# Fitting a nanobody to a phosphotransferase IIB component

The starting design is a 126-residue nanobody that meets its target with all three CDR loops and a little framework. The target is the IIB component of an N,N'-diacetylchitobiose-specific phosphotransferase from the Terrabacteria group.

Target sequence: MHIVLCCNQGMSTSMLVKKMREAAAKNGVDVQIDAYPISEIEEKAPDAAVILLGPQVRFELNRVKGLFPNIPVESINPQDYGLVRGENVLNHAIELAGK

Starting nanobody: EVQLLESGGGLVQPGGSLRLSCAASGFTLSEYQMSWVRQAPGKGPEWVSGIDPGDGFAYYADSVQGRFTISRDNSKNTLYLQMNSLRAEDTAVYYCARVDEDSDDGDDLELSRDSRGQGTLVTVSS

Predicted structure:
Amino acid sequence: MHIVLCCNQGMSTSMLVKKMREAAAKNGVDVQIDAYPISEIEEKAPDAAVILLGPQVRFELNRVKGLFPNIPVESINPQDYGLVRGENVLNHAIELAGK
Amino acid sequence: EVQLLESGGGLVQPGGSLRLSCAASGFTLSEYQMSWVRQAPGKGPEWVSGIDPGDGFAYYADSVQGRFTISRDNSKNTLYLQMNSLRAEDTAVYYCARVDEDSDDGDDLELSRDSRGQGTLVTVSS
Repeated sequence: MHIVLCCNQGMSTSMLVKKMREAAAKNGVDVQIDAYPISEIEEKAPDAAVILLGPQVRFELNRVKGLFPNIPVESINPQDYGLVRGENVLNHAIELAGK
Repeated sequence: EVQLLESGGGLVQPGGSLRLSCAASGFTLSEYQMSWVRQAPGKGPEWVSGIDPGDGFAYYADSVQGRFTISRDNSKNTLYLQMNSLRAEDTAVYYCARVDEDSDDGDDLELSRDSRGQGTLVTVSS
């Protein structure tokens, strides 16, 4: 499954993605995890099973849900983002995708 | 050697203000995701606020949103937490924390010794 994270133009999510990929490998979960800027989300996320928004772009939640009405879209918990809790974010993403 | 040194804590009345500082050495503060975490007496750690590397986007726990401001001064390699409208529930030891590759080994709010300082005590009491 494809998990897409959305951020502004910075590299602020690269460590979270790394930690999520590490947790997937540790737990034997077969996922593709990518982060894209909000400006690219319409092009890059059509195949996503779930879209997660960083706190930088949380205000875009309703717009992104409108772009992808058949894909679960949520904001990342700011504590999990701030502490870079990759396993928590991954597990929640998988739960959302498998609803 | 990575070091973080918190300061600026003290006794303050409800409604008062304090500014905490975290002097960083051994690394460039703006290259890391940084957080403030607090621990009230007899309770587990609670995440308070974070700031992104690079552009410095700030984000907060709901309990402090609108009252606290995280910031940094890259020329001094120092992280700050401006705390306004303080309440008794804000009483805690406050730690600054660096997030690195080794810091998320399944520990909830516990931070490695390399990822936080000794803390500074804030007491909000009349």

Every structure and binding verdict here is a computed prediction, untested by experiment. Numbering runs sequentially along each chain, without an antibody scheme.

In CDR1, Q33 and S35 hydrogen-bond to the backbone of target Y81 and G82, respectively. Framework W47 covers target P78, Q79, G82 and L83. CDR2 faces target N8, S12, P55, Q56 and Y81, while CDR3 stretches from target K18 and K19 to L83, V84 and R85.

Each round makes replacements in the reference, the best design so far.

## CDR1 and the backbone of target Y81 and G82

Problem 1: Binder S35 hydrogen-bonds to target G82, F57 rests on target P55 and Q56, and D100 and D102 graze target K19. Is S35→Y/F57→E/D100→A/D102→T predicted to bind more tightly or more loosely?

Solution: Far more loosely, with no reliable pose predicted. Tyrosine may be too bulky so near the target backbone, but any of the four replacements could contribute.

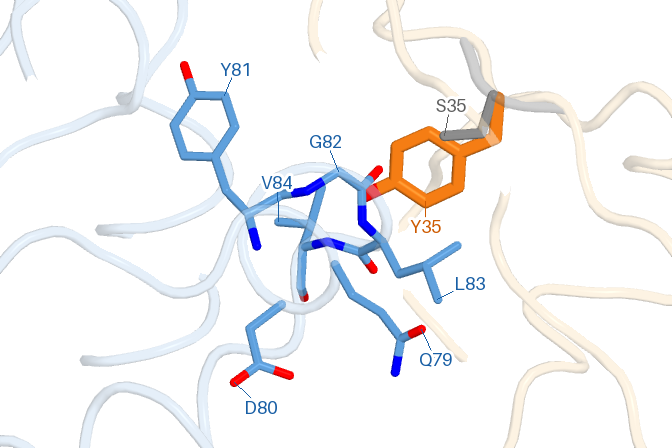
S35→Y, overlaid on the earlier pose near target Q79 to V84, with the old side chain gray, the new one orange and target residues blue. Only one of the repeated predictions is pictured each time, with dashes for its possible hydrogen bonds; the text goes by what most predictions agree on, which may be fewer bonds.

Problem 2: Binder Q33 hydrogen-bonds to target Y81, and the backbone of binder D108 to target R85. Does Q33→K/D108→Q damage binding?

Solution: It doesn't; predicted binding improves, and this becomes the reference. K33 lies against target G82 and V84, while Q108 only brushes target L83. Lysine's long hydrocarbon stem may suit that nonpolar patch, though neither replacement is tested alone.

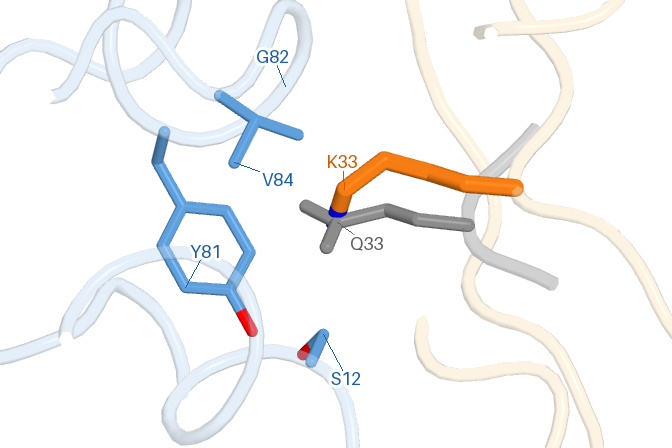
Q33→K beside target S12, Y81, G82 and V84.

## CDR2 and its neighbours around target S12, P55 and Y81

Problem 3: Binder Y59 sits on target Y81 and G82, E101 contacts target M15, K18 and K19, and D55 and D102 make only glancing contact. Is D55→T/Y59→V/E101→D/D102→T affinity-enhancing, affinity-reducing or neutral?

Solution: Affinity-reducing, as modelled. V59 touches target P55 and Y81 but not G82, and D101 lacks the salt bridge to target K18. Shorter reach at either position could be responsible.

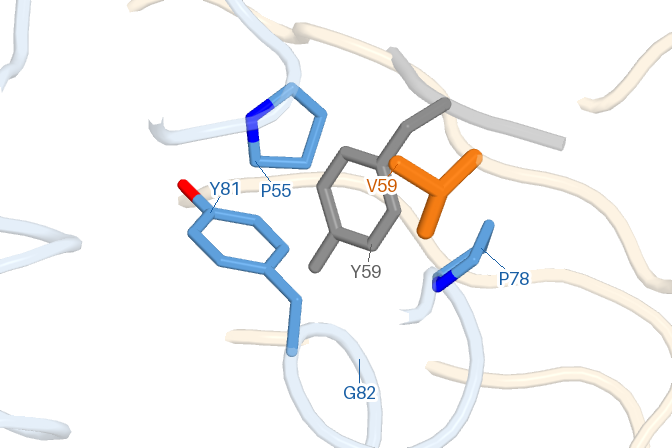
Y59→V among target P55, P78, Y81 and G82.

Problem 4: Binder F57 covers target P55 and Q56, Y59 target Y81 and G82, and D105 target R85 and G86, while Q108 skims target L83. Would you keep or drop F57→I/Y59→N/D105→L/Q108→L?

Solution: Drop it; predicted binding suffers badly. The nanobody shifts, with N59 hydrogen-bonding to target Q56, L105 meeting target L83 and I57 hardly engaged. Removing two aromatic rings may unseat CDR2.

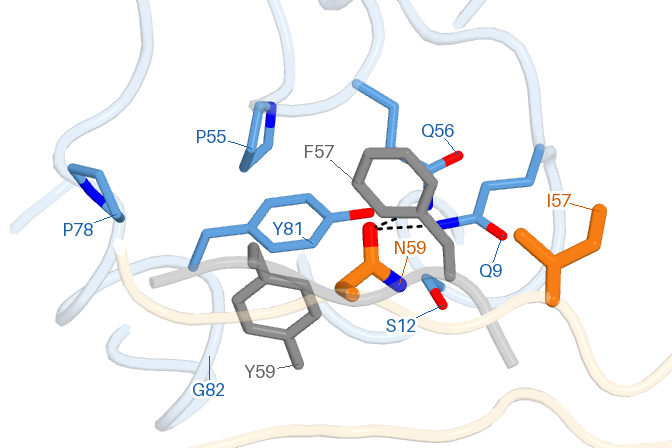
Y59→N and F57→I near target P55, Q56, Y81 and G82.

Problem 5: Binder D52 hydrogen-bonds to target S12 and Y81. Relative to the reference, is D52→I a tighter or a looser binder?

Solution: Much looser in the prediction, which finds no dependable pose. Isoleucine's side chain cannot hydrogen-bond, so it probably leaves these polar target groups without a partner.

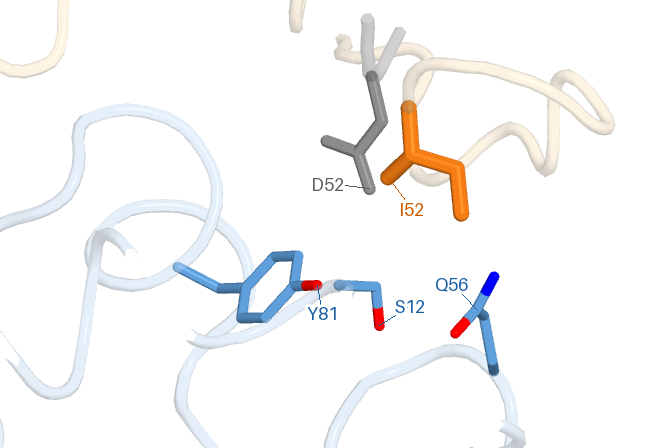
D52→I facing target S12, Q56 and Y81.

Problem 6: Binder D52 bonds to target S12 and Y81, while D105 leans on target R85 and bonds to the G86 backbone. Does D52→E/D105→Y harm binding?

Solution: It doesn't; computed binding is stable, and the reference stays. E52 keeps the bond to target S12, Y105 lies on target L83, and binder K33 gains a bond to target Y81. Retaining the carboxylate plausibly makes the longer side chain tolerable.

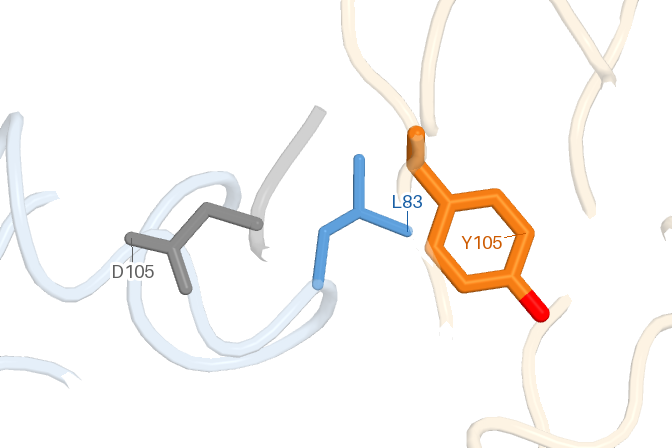
D105→Y near target L83, with the old binder overlaid on the new pose.

Problem 7: Binder Y59 presses against target Y81 and G82. Does Y59→N alone enhance affinity, reduce it or leave it unchanged?

Solution: It reduces predicted affinity. N59 still touches target Y81 and hydrogen-bonds to the backbone of target P78, but that apparently cannot replace tyrosine's broad, flat surface.

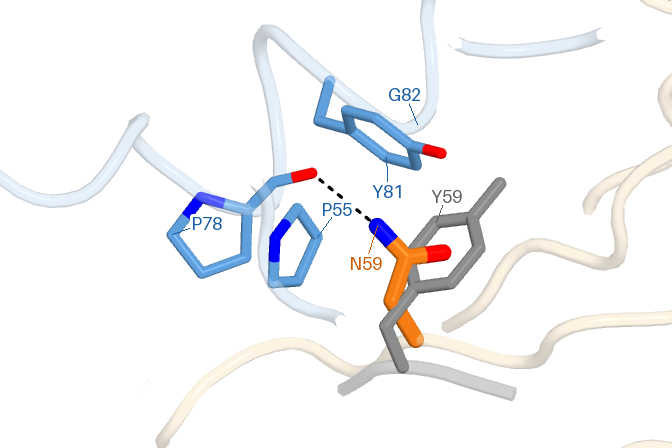
Y59→N beside target P55, P78, Y81 and G82.

Problem 8: Binder Y59 covers target Y81 and G82, and D102 just reaches target K19. Is Y59→W/D102→Q worth keeping?

Solution: No; modelled binding falls sharply. W59 adds contacts with target P55 and P78, Q102 stays peripheral, and binder D52 loses its bond to target Y81. The larger ring may disturb its neighbours, though the contacts hardly explain so large a fall.

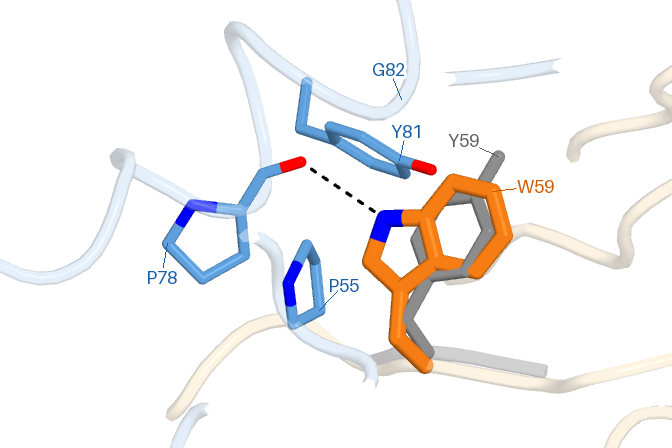
Y59→W against target P55, P78, Y81 and G82.

Problem 9: Binder K33 rests on target G82 and V84, and F57 on target P55 and Q56. Does K33→I/F57→L tighten or loosen binding?

Solution: It is predicted to loosen it. I33 meets target M15 instead, L57 makes only faint contact, and binder D52 loses its bond to target Y81. Branched isoleucine may be unable to follow lysine's path.

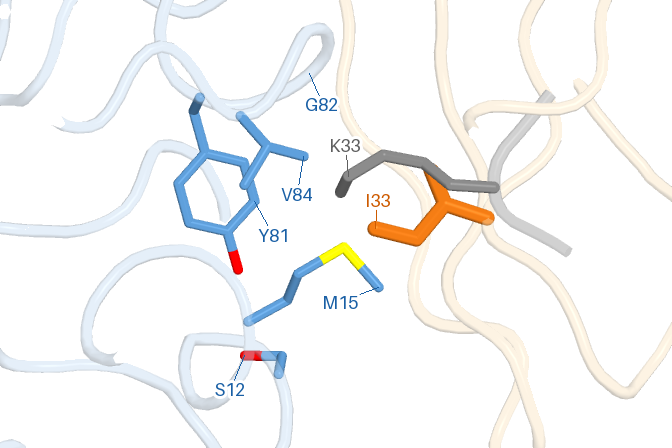
K33→I among target S12, M15, Y81, G82 and V84.

## CDR3 along target M15, K19 and L83

Problem 10: Binder V99 sits against target L83. Does V99→I damage binding?

Solution: It doesn't; computed binding improves, and I99 joins the reference. Its partner is still target L83, so the extra carbon probably makes an existing hydrophobic contact snugger.

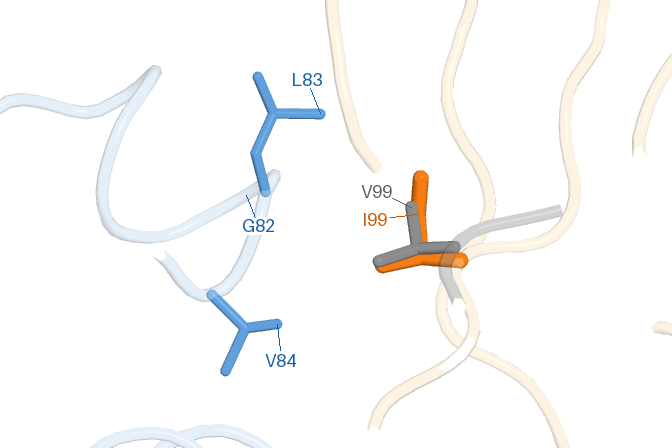
V99→I beside target G82, L83 and V84.

Problem 11: Binder D52 bonds to target S12 and Y81, while E101 touches target M15 and bonds through its backbone to target K19. How would you classify the effect of D52→Y/E101→M on affinity?

Solution: Strongly affinity-reducing in the prediction, with no trustworthy pose. Round 5 makes the lost carboxylate at position 52 the likelier cause, although methionine may contribute.

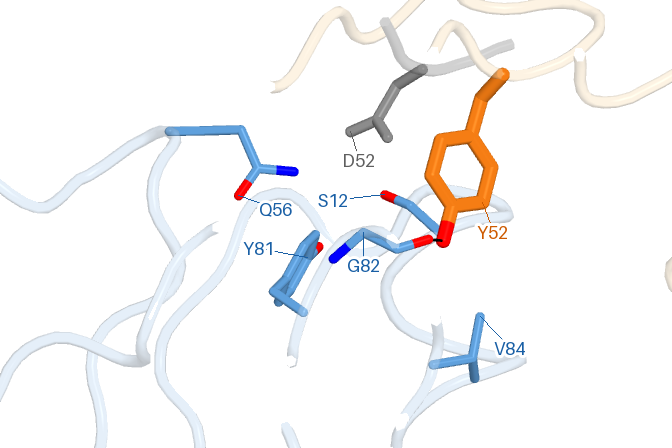
D52→Y near target S12, Q56 and Y81.

Problem 12: The backbone of binder S103 hydrogen-bonds to target K19. Would you keep S103→L or drop it?

Solution: Either way; predicted binding hardly shifts, so the reference retains serine. L103 makes the same bond, which presumably depends little on the side chain.

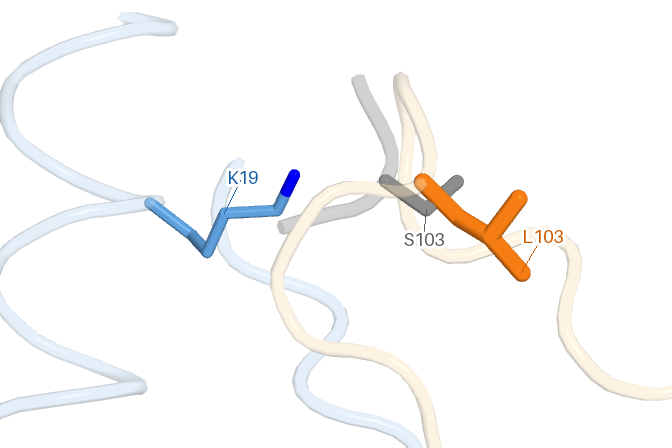
S103→L next to target K19.

Problem 13: Binder D55 grazes target Q9, and E101 contacts target M15 and K19. Is D55→G/E101→P tighter or looser than the reference?

Solution: Neither; expected affinity is about equal, and the reference stands. P101 nestles against target M15, K19 and V84, while G55 makes no lasting contact and binder S103 loses its bond to target K19. Gains and losses may cancel.

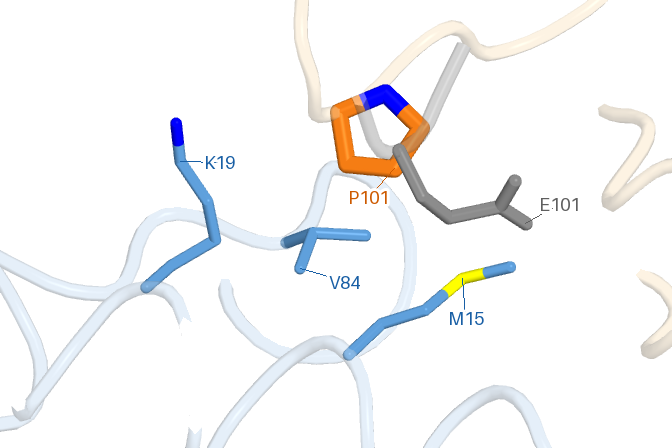
E101→P with target M15, K19 and V84.

## Across the loops, from target Q56 to R85

Problem 14: Binder K33 bonds to target S12 and lies along target Y81, G82 and V84. Binder I99 and, faintly, Q108 touch target L83, while E101 meets target M15 and K19. Does K33→Q/I99→H/E101→P/Q108→D hurt binding?

Solution: It does; modelled binding suffers greatly. Q33 bonds to the target Y81 backbone, H99 touches target L83 and V84, and binder D52 loses hold of target Y81. Polar histidine may suit this greasy patch poorly, but its effect is not isolated.

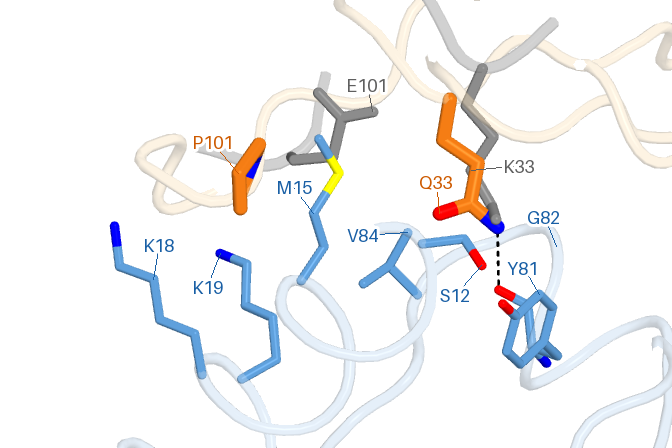
K33→Q and E101→P near target S12, M15, K19, Y81 and V84.

Problem 15: Binder E31 has no persistent partner, while Y59 now spans target P55, Y81 and G82. Is E31→H/Y59→S enhancing, reducing or neutral for affinity?

Solution: Heavily reducing, by prediction. H31 stays unengaged, and S59 scarcely reaches target Y81 and G82. The missing ring is the likely cause.

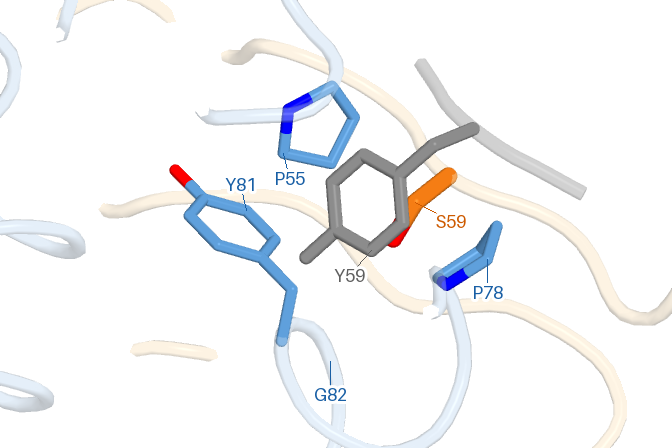
Y59→S facing target P55, P78, Y81 and G82.

Problem 16: Binder K33 contacts target S12, Y81, G82 and V84, and E101 target M15 and K19. Binder A58 has no steady partner, and Q108 brushes target L83. Keep or drop K33→Q/A58→G/E101→P/Q108→E?

Solution: Drop it; computed binding weakens. Q33 bonds to the target backbone and E108 forms a salt bridge with target R85, yet binder D52 again loses target Y81. That bond disappears in every variant replacing K33, suggesting that lysine helps position the aspartate.

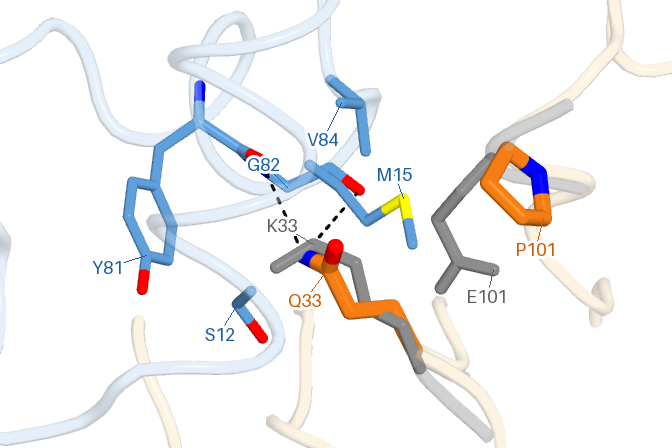
K33→Q and E101→P beside target S12, M15, Y81, G82 and V84.

Problem 17: Binder F57 lies on target P55 and Q56, E101 meets target M15 and K19, and binder A58 and D105 lack stable contacts. Is F57→L/A58→G/E101→P/D105→N a tighter or a looser binder?

Solution: Tighter, as predicted, and it becomes the reference. L57 rests on target Q56 and P101 on target M15 and V84, while G58 and N105 stay unengaged. Binder K33 gains a hydrogen bond to the target Y81 backbone, and binder D55 one to target N8. The loops may settle better together, but no single replacement can take the credit.

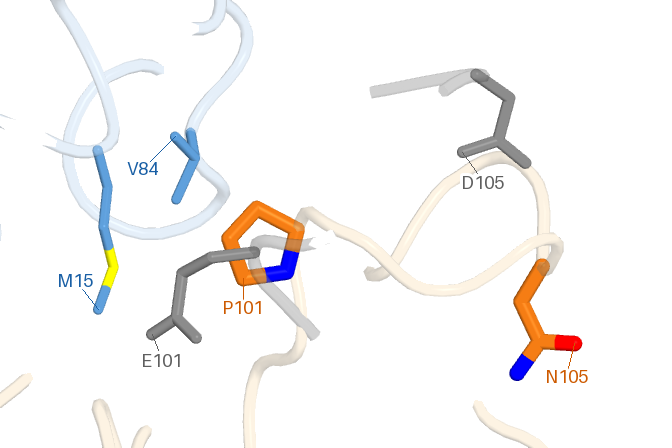
E101→P and D105→N, with target M15 and V84.

## The whole interface

The best design carries Q33→K/F57→L/A58→G/V99→I/E101→P/D105→N/D108→Q. It has a confidently modelled interface and is predicted to bind far better than the start.

Final nanobody: EVQLLESGGGLVQPGGSLRLSCAASGFTLSEYKMSWVRQAPGKGPEWVSGIDPGDGLGYYADSVQGRFTISRDNSKNTLYLQMNSLRAEDTAVYYCARIDPDSDNGDQLELSRDSRGQGTLVTVSS

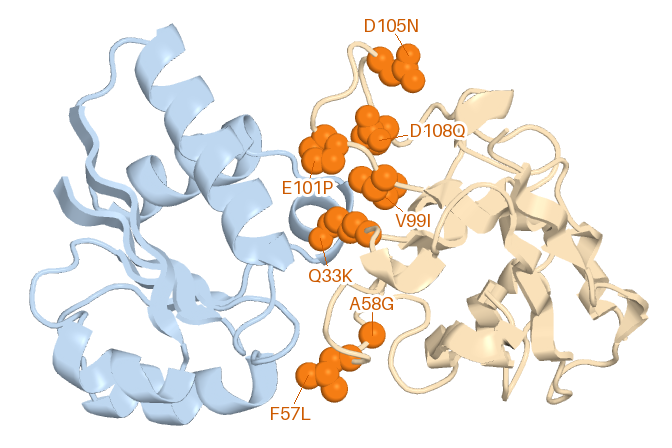
The final complex, with the target pale blue, the binder pale orange and side chains that differ from the start as orange spheres.

The predictions favor a binder centred on target Y81 to V84. They prefer lysine at binder position 33 along that stretch, tyrosine at 59 over target P55, Y81 and G82, and isoleucine at 99 near target L83. Binder W47 and L109 also cover target L83, though neither is varied. Position 52 appears to need a carboxylate facing target S12, with glutamate tolerated in one paired replacement.

The edges look more forgiving. Binder position 103 accepts leucine, proline fits at 101 against target M15 and V84, and binder D102 and D107 finish in salt bridges with target K18 and R85, respectively.

The predictions argue against hydrophobic or aromatic side chains at 52, against shrinking or enlarging Y59, and against giving up K33, even when the variant gains a hydrogen bond or salt bridge elsewhere.